The target is a glutaredoxin from Cytophagales.

Target sequence: MRVHPSELYFYHSSAQSNDKQTKAYAKSLTKFVNEIDVINEPITATKWNEILGMLELRPKDLLNRSHPDYQNQIAGKDWDDEGWINILVKFPHLISSPIAIYKNKAVFCKTPTDILKLD

Starting nanobody, numbered sequentially along the chain: QVQLQESGGGLVQAGGSLRLSCAASGNLFLVIYSGWYRQAPGKERELVAGITRHGGTVYADSVKGRFTISRDNAKNTVYLQMNSLKPEDTAVYYCAVIKRNLRNLDELEEYWGQGTQVTVSS

This is the structural model for those sequences.
């Protein structure tokens, strides 16, 4: 993944509310915050694999599992690794929290202050 | 393991100024962030201003240009200079400190002060 070393990449879903506080914290880390709305700027399977590798998380860990689309189309099925990546590509609206990438580190921001782990 | 003591609150007329202080004591190893938050009656607590250990700052849009956060590392104290105060700034102001957990550096710990009242009369 090619990123500018002084830029923070802030991946969020416009289908989720309340990312404003997390974004405010991002601006305390750097003035160069590049916002990516995963609904309007689709993330490729290759990019998802890179992001997940940096997060050291499973695809399932990123998803709003209480959402009807998860329950009806994803839950209870036996997905292989490629299948899980395709779920992230097909269902970006299920991403439950922002993902921030800065200086080759990534964080899944379950709370707004989690982004400060990139310090 | 971190104790925070806010001071400097009080009653002030609109247009006036106050300076809040947050003195930190205890185990301050691995502190990465200090911030000021406020909560008005019936509203959610909101970020007012924050400063990282590297000096990066953030401000809420409603206070930008009027409030300044600063830090005195020798005194372990964070300040909020509040100028051009408005009645809408009336709230309890809280200091918070975030540090990494010594046993697991990927975990963050939050510590909060008890708050200081700021009241801006018109």
């Amino acid at each position: 993944m090619r990123v500018h070393p002084s830029e923070l990449y802030f991946y969020h879903s416009s289908a989720q509310s309340n990312d404003k506080q997390t974004k405010a914290y991002a601006k305390s880390l750097t003035k160069f915050v590049n916002e990516i709305d995963v609904i309007n700027e689709p993330i490729t399977a290759t990019k998802w694999n890179e992001i997940l590798g940096m997060l050291e998380l499973r695809p399932k860990d990123l998803l709003n599992r209480s959402h009807p689309d998860y329950q009806n189309q994803i839950a209870g099925k036996d997905w292989d690794d490629e299948g899980w990546i395709n779920i992230l590509v097909k269902f970006p609206h299920l991403i439950s929290s922002p993902i921030a990438i800065y200086k080759n580190k990534a964080v899944f921001c379950k709370t707004p202050t989690d982004i400060l782990k990139l310090d | 393991q971190v104790q925070l003591q806010e001071s400097g609150g009080g009653l002030v007329q609109a247009g006036g100024s106050l300076r809040l202080s947050c003195a930190a004591s205890g185990n301050l190893f691995l502190v990465i962030y200090s911030g000021w938050y406020r909560q008005a009656p019936g509203k959610e607590r909101e970020l007012v201003a924050g400063i990282t250990r590297h000096g990066g700052t953030v401000y809420a849009d409603s206070v930008k240009g009027r409030f300044t956060i600063s830090r005195d590392n020798a005194k372990n104290t964070v300040y909020l200079q509040m100028n051009s105060l408005k009645p809408e700034d009336t709230a309890v102001y809280y200091c918070a400190v975030i540090k990494r957990n010594l046993r697991n550096l990927d975990e963050l710990e939050e510590y909060w002060g008890q708050g200081t009242q700021v009241t801006v009369s018109s």

Everything said here about structures and binding comes from computed predictions, not from measurements.

## Variant 1: Arg53His and Ile98Arg

In the starting nanobody, Arg53 of CDR2 forms a salt bridge with target Asp119, and Ile98 of CDR3 packs against target Thr113. With both mutated, predicted affinity decreases sharply, and no reliable binding pose emerges. Histidine is shorter than arginine and mostly uncharged, while Arg98 puts a charge where a nonpolar group sat. Either could be responsible.

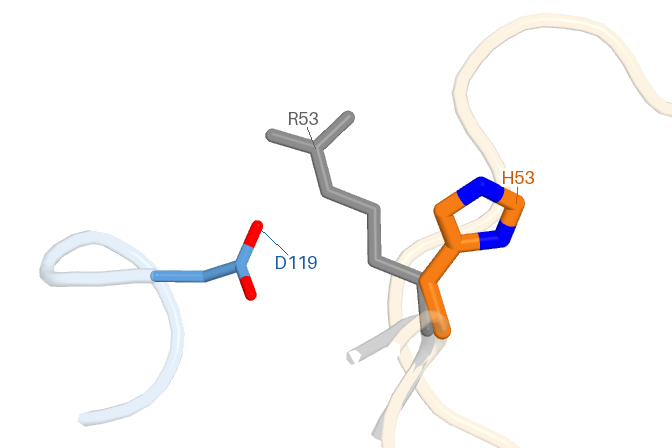
Arg53His near target Asp119, overlaid on the earlier pose, with the old side chain gray, the new one orange and target residues blue. In every panel, a dashed line is a polar contact in that particular model; only those that persist from model to model count as bonds in the text.

## Variant 2: Gly56Arg

Gly56, in CDR2, only grazes target Ser28. The arginine variant is expected to be a weaker binder, even though the new side chain lies against target Ser28, Leu29 and Thr30. These added contacts do not explain the loss, and the starting sequence remains the working design.

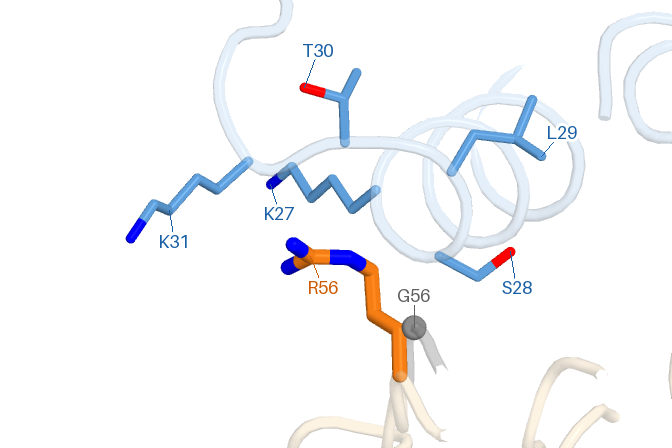
Gly56Arg beside target residues Lys27 through Lys31.

## Variant 3: Tyr33Thr and Gly56Lys

Tyr33, in CDR1, rests on target Tyr25 and Leu116, while Gly56 hardly meets Ser28. Predicted affinity decreases steeply for this pair, leaving no trustworthy pose. Threonine is probably too small to cover the hydrophobic surface that the ring does, but the lysine may share the blame.

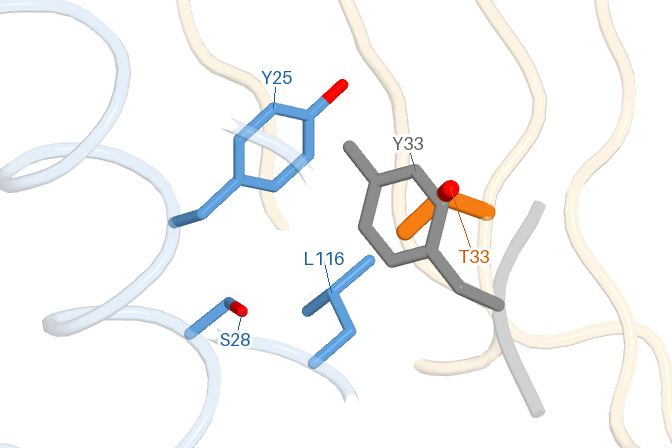
Tyr33Thr with target Tyr25, Ser28 and Leu116.

## Variant 4: Val58Thr

Val58, in CDR2, packs against Ala24 and Ser28 on a target helix. The threonine variant is expected to be a stronger binder and becomes the working design. Thr58 keeps both contacts, adds target Lys27 and hydrogen bonds to the backbone of Ala24. Threonine has nearly the shape of valine, so it likely gains a polar interaction without disturbing the fit.

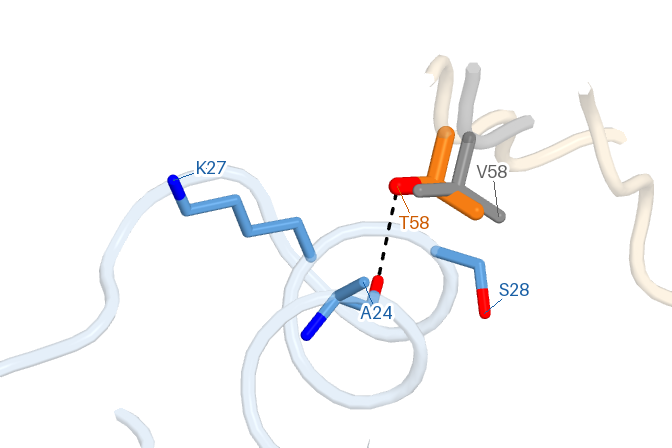
Val58Thr with target Ala24, Lys27 and Ser28.

## Variant 5: Thr57Ser and Ile98Val

Each mutation removes a methyl group, one from Thr57 in CDR2, which brushes target Lys27 and Ser28, and one from Ile98, which sits on target Thr113. Predicted affinity decreases. Ser57 stays peripheral, while Val98 touches target Leu116 instead of Thr113. Losing the Thr113 contact is a plausible cause, though the two effects cannot be separated.

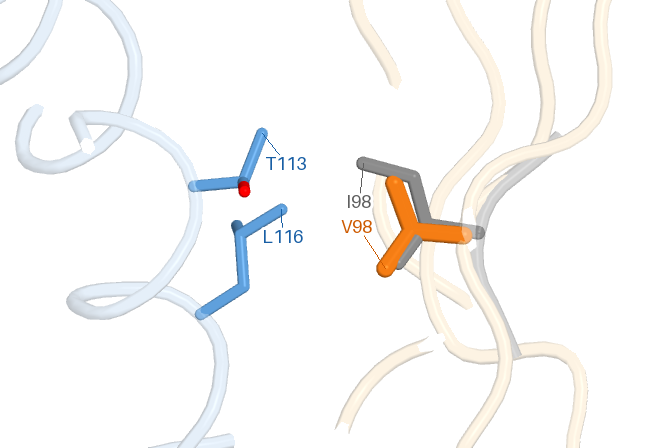
Ile98Val with target Thr113 and Leu116.

## Variant 6: Arg100His

Arg100, in CDR3, lies against target Lys117 and hydrogen bonds to its backbone. Histidine here is expected to make a much weaker binder. His100 holds no stable contact, and binder residues Ile32 and Arg53 both lose their packing on target Asp119. Arginine's reach and hydrogen bond donors appear to secure this whole end of the interface.

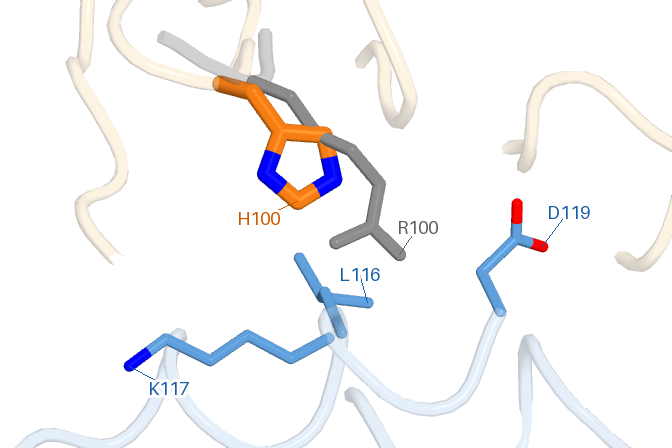
Arg100His with target Leu116, Lys117 and Asp119.

## Variant 7: Gly56Trp

Tryptophan replaces the glycine that skims target Ser28, and predicted affinity decreases. Trp56 packs on target Leu29 and binder Ile98 gains target Leu116, but Thr58 loses both its hydrogen bond and its packing with target Ala24. The bulky ring may nudge CDR2 out of position.

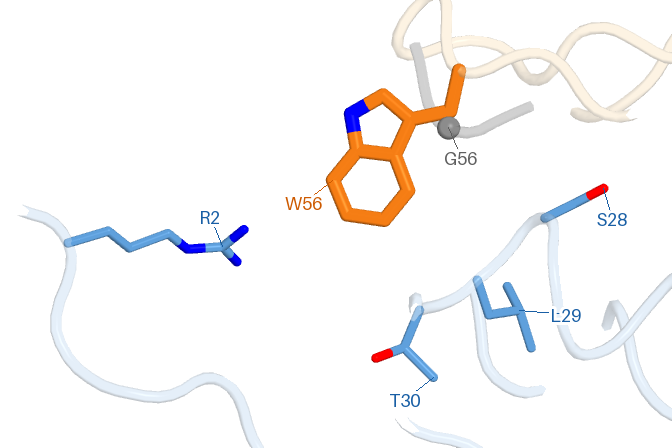
Gly56Trp with target Arg2, Ser28, Leu29 and Thr30.

## Variant 8: Gly56Arg alongside Thr58

Arginine again replaces the glycine near target Ser28, now in a design carrying Thr58. Predicted affinity is essentially unchanged, and the working design keeps Gly56. Arg56 meets target Ser28 and Thr30, and Ile98 picks up target Leu116, but Thr58 lets go of target Ala24. The gains and losses seem to cancel.

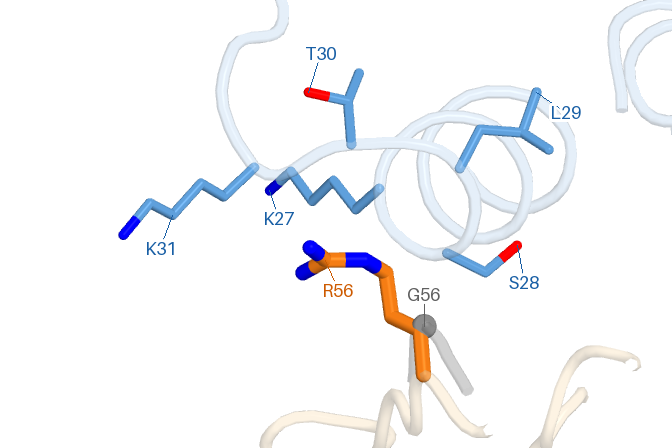
Gly56Arg with target residues Lys27 through Lys31.

## Variant 9: Asp106Glu

Asp106, in CDR3, has only glancing contact with target Lys117. The glutamate variant is expected to bind about as well as the working design and is not carried forward. Glu106 remains just as marginal, so the extra methylene apparently does not bring the charges into a useful pairing.

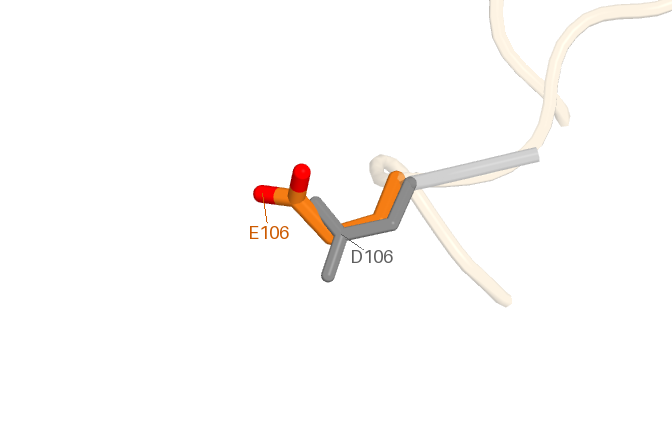
Asp106Glu, with no target residue close enough to be drawn.

## Variant 10: Gly56Ser and Leu108Glu

Gly56 sits at the fringe by target Ser28, whereas Leu108, in CDR3, packs against target Leu116 and Lys117. Together the mutations cause a large decrease in predicted affinity, with no dependable pose. Glutamate might seem a good partner for lysine, but burying its charge beside Leu116 is probably costly. A contribution from Ser56 cannot be excluded.

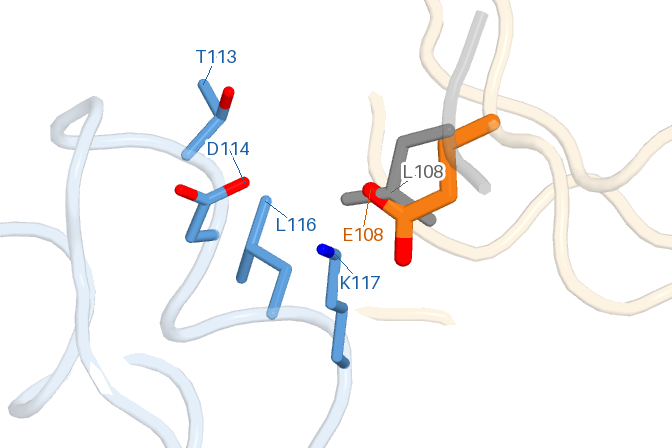
Leu108Glu overlaid on the earlier pose, with target Thr113, Asp114, Leu116 and Lys117.

## Variant 11: Tyr33Phe and Gly56Arg

The ring of Tyr33, which contacts target Tyr25 and Leu116, loses its hydroxyl, and arginine replaces the glycine near target Ser28. Predicted affinity increases, and both mutations enter the working design.

Phe33 keeps the same partners, Arg56 spreads over target Ser28, Leu29 and Thr30, and Ile98 adds target Leu116. Because Arg56 alone was neutral in this background, the gain appears to need Phe33, either by itself or in combination. A fully nonpolar ring may suit this hydrophobic patch better.

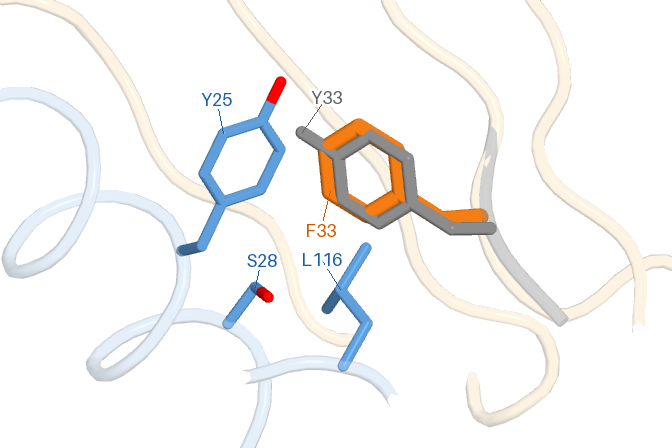
Tyr33Phe with target Tyr25, Ser28 and Leu116.

## Variant 12: Leu108Asp and Glu110Phe

In CDR3, Leu108 covers target Leu116 and Lys117, and Glu110 hydrogen bonds to target Thr113. This variant is expected to be a far weaker binder, and its placement on the target is uncertain. Aspartate brings charge to a nonpolar contact, and the phenylalanine side chain cannot supply the hydrogen bond. Both variants with an acid at 108 fare badly, but each carries a second mutation.

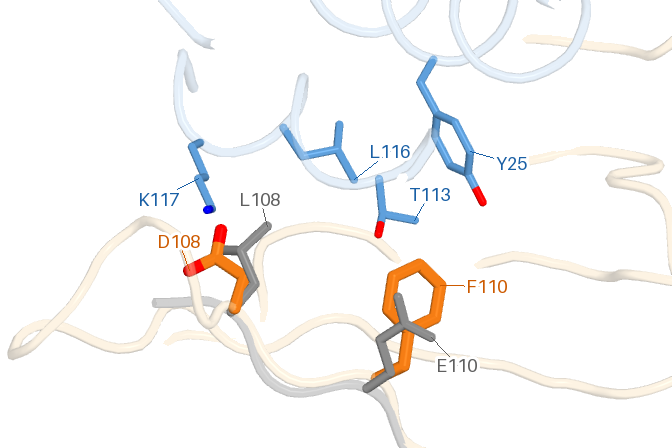
Leu108Asp and Glu110Phe overlaid on the earlier pose, with target Tyr25, Thr113, Leu116 and Lys117.

## Variant 13: Thr52Asn

Thr52, in CDR2, packs against target Ser28. With asparagine, predicted affinity increases, and the mutation joins the working design. Asn52 preserves the packing and adds a hydrogen bond to the Ser28 backbone. Its amide probably reaches a backbone group that the shorter threonine cannot.

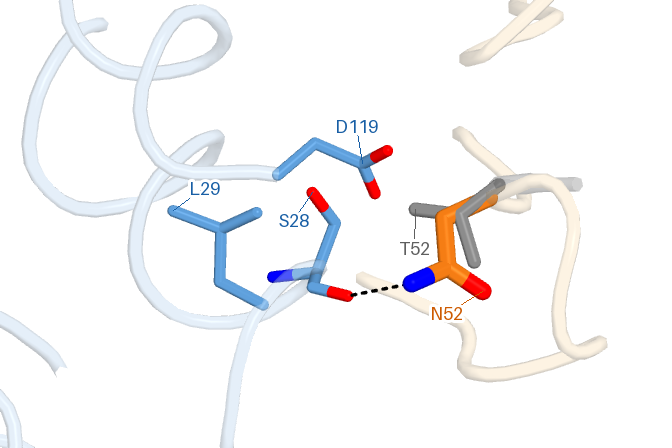
Thr52Asn with target Ser28, Leu29 and Asp119.

## Variant 14: Arg56Leu

Arg56 lies across target Ser28, Leu29 and Thr30. Substituting leucine is expected to give a much weaker binder. The pose shifts, placing Leu56 against target Asp81 and Ile85. Binder Arg100 loses its packing on target Lys117, and binder Lys64 moves away from the like charge of target Lys27. Since glycine is tolerated at 56, losing arginine's contacts seems an incomplete explanation. As with tryptophan, hydrophobic bulk here may disturb the surrounding fit.

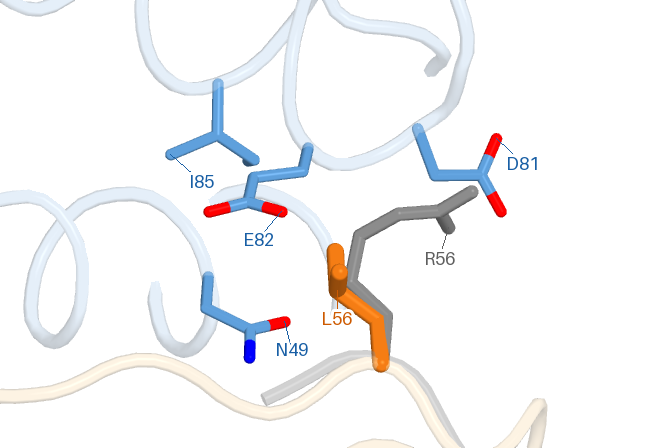
Arg56Leu, with the old binder overlaid on the new pose, near target Asn49, Asp81, Glu82 and Ile85.

## Variant 15: Ile98Met

Ile98 now packs against both Thr113 and Leu116 of the target. Predicted affinity decreases with methionine, so isoleucine stays. Met98 touches the same two residues, which leaves the loss unexplained by contacts alone. The more rigid, branched isoleucine may simply fit better.

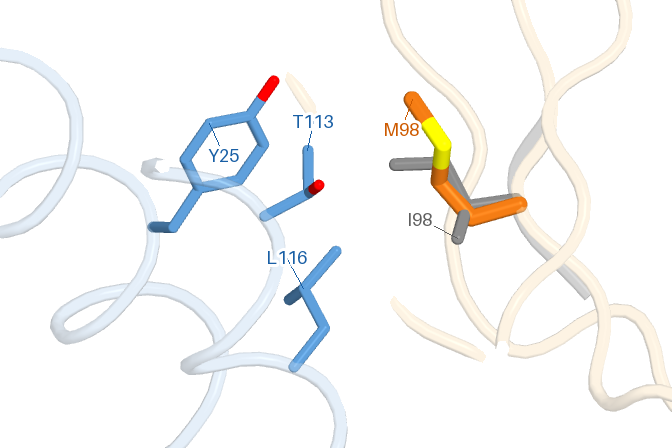
Ile98Met with target Tyr25, Thr113 and Leu116.

## What the predictions favor

The best design carries Tyr33Phe, Thr52Asn, Gly56Arg and Val58Thr. It has a confidently modelled interface and is expected to be a much stronger binder than the starting nanobody.

Final sequence: QVQLQESGGGLVQAGGSLRLSCAASGNLFLVIFSGWYRQAPGKERELVAGINRHGRTTYADSVKGRFTISRDNAKNTVYLQMNSLKPEDTAVYYCAVIKRNLRNLDELEEYWGQGTQVTVSS

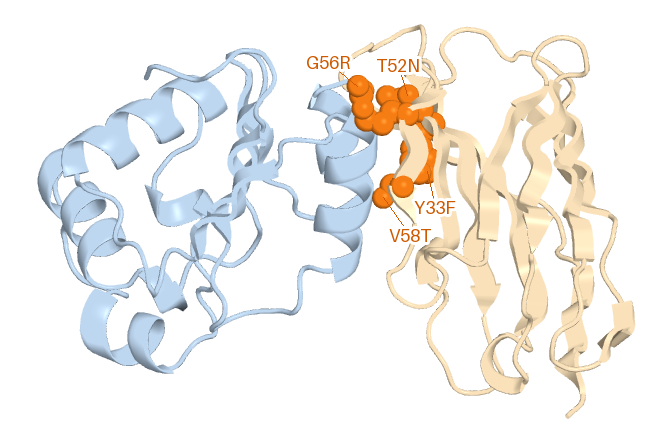
The final complex, with the target pale blue, the binder pale orange and side chains that differ from the start shown as orange spheres.

The predictions favor nonpolar side chains against target Tyr25, Thr113 and Leu116, supplied by binder Phe33, Ile98 and Leu108. Ile32, Tyr37 and Leu47, never varied, complete this patch. Along target Ala24 to Ser28, they favor compact polar residues that hydrogen bond to the backbone, namely Asn52 and Thr58.

At the target's C-terminus, Arg100 is favored for reaching the backbone of Lys117 and Asp119. The Arg53 salt bridge to Asp119 and the Glu110 hydrogen bond to Thr113 also look worth keeping, although neither was tested alone. Position 56 accommodates glycine or, in the right context, arginine.

The predictions argue against leucine or tryptophan at 56, histidine at 100 and methionine at 98. With less certainty, since the evidence comes from paired mutations, they also discourage shrinking residue 33 or 98 and placing a charge at 98 or 108.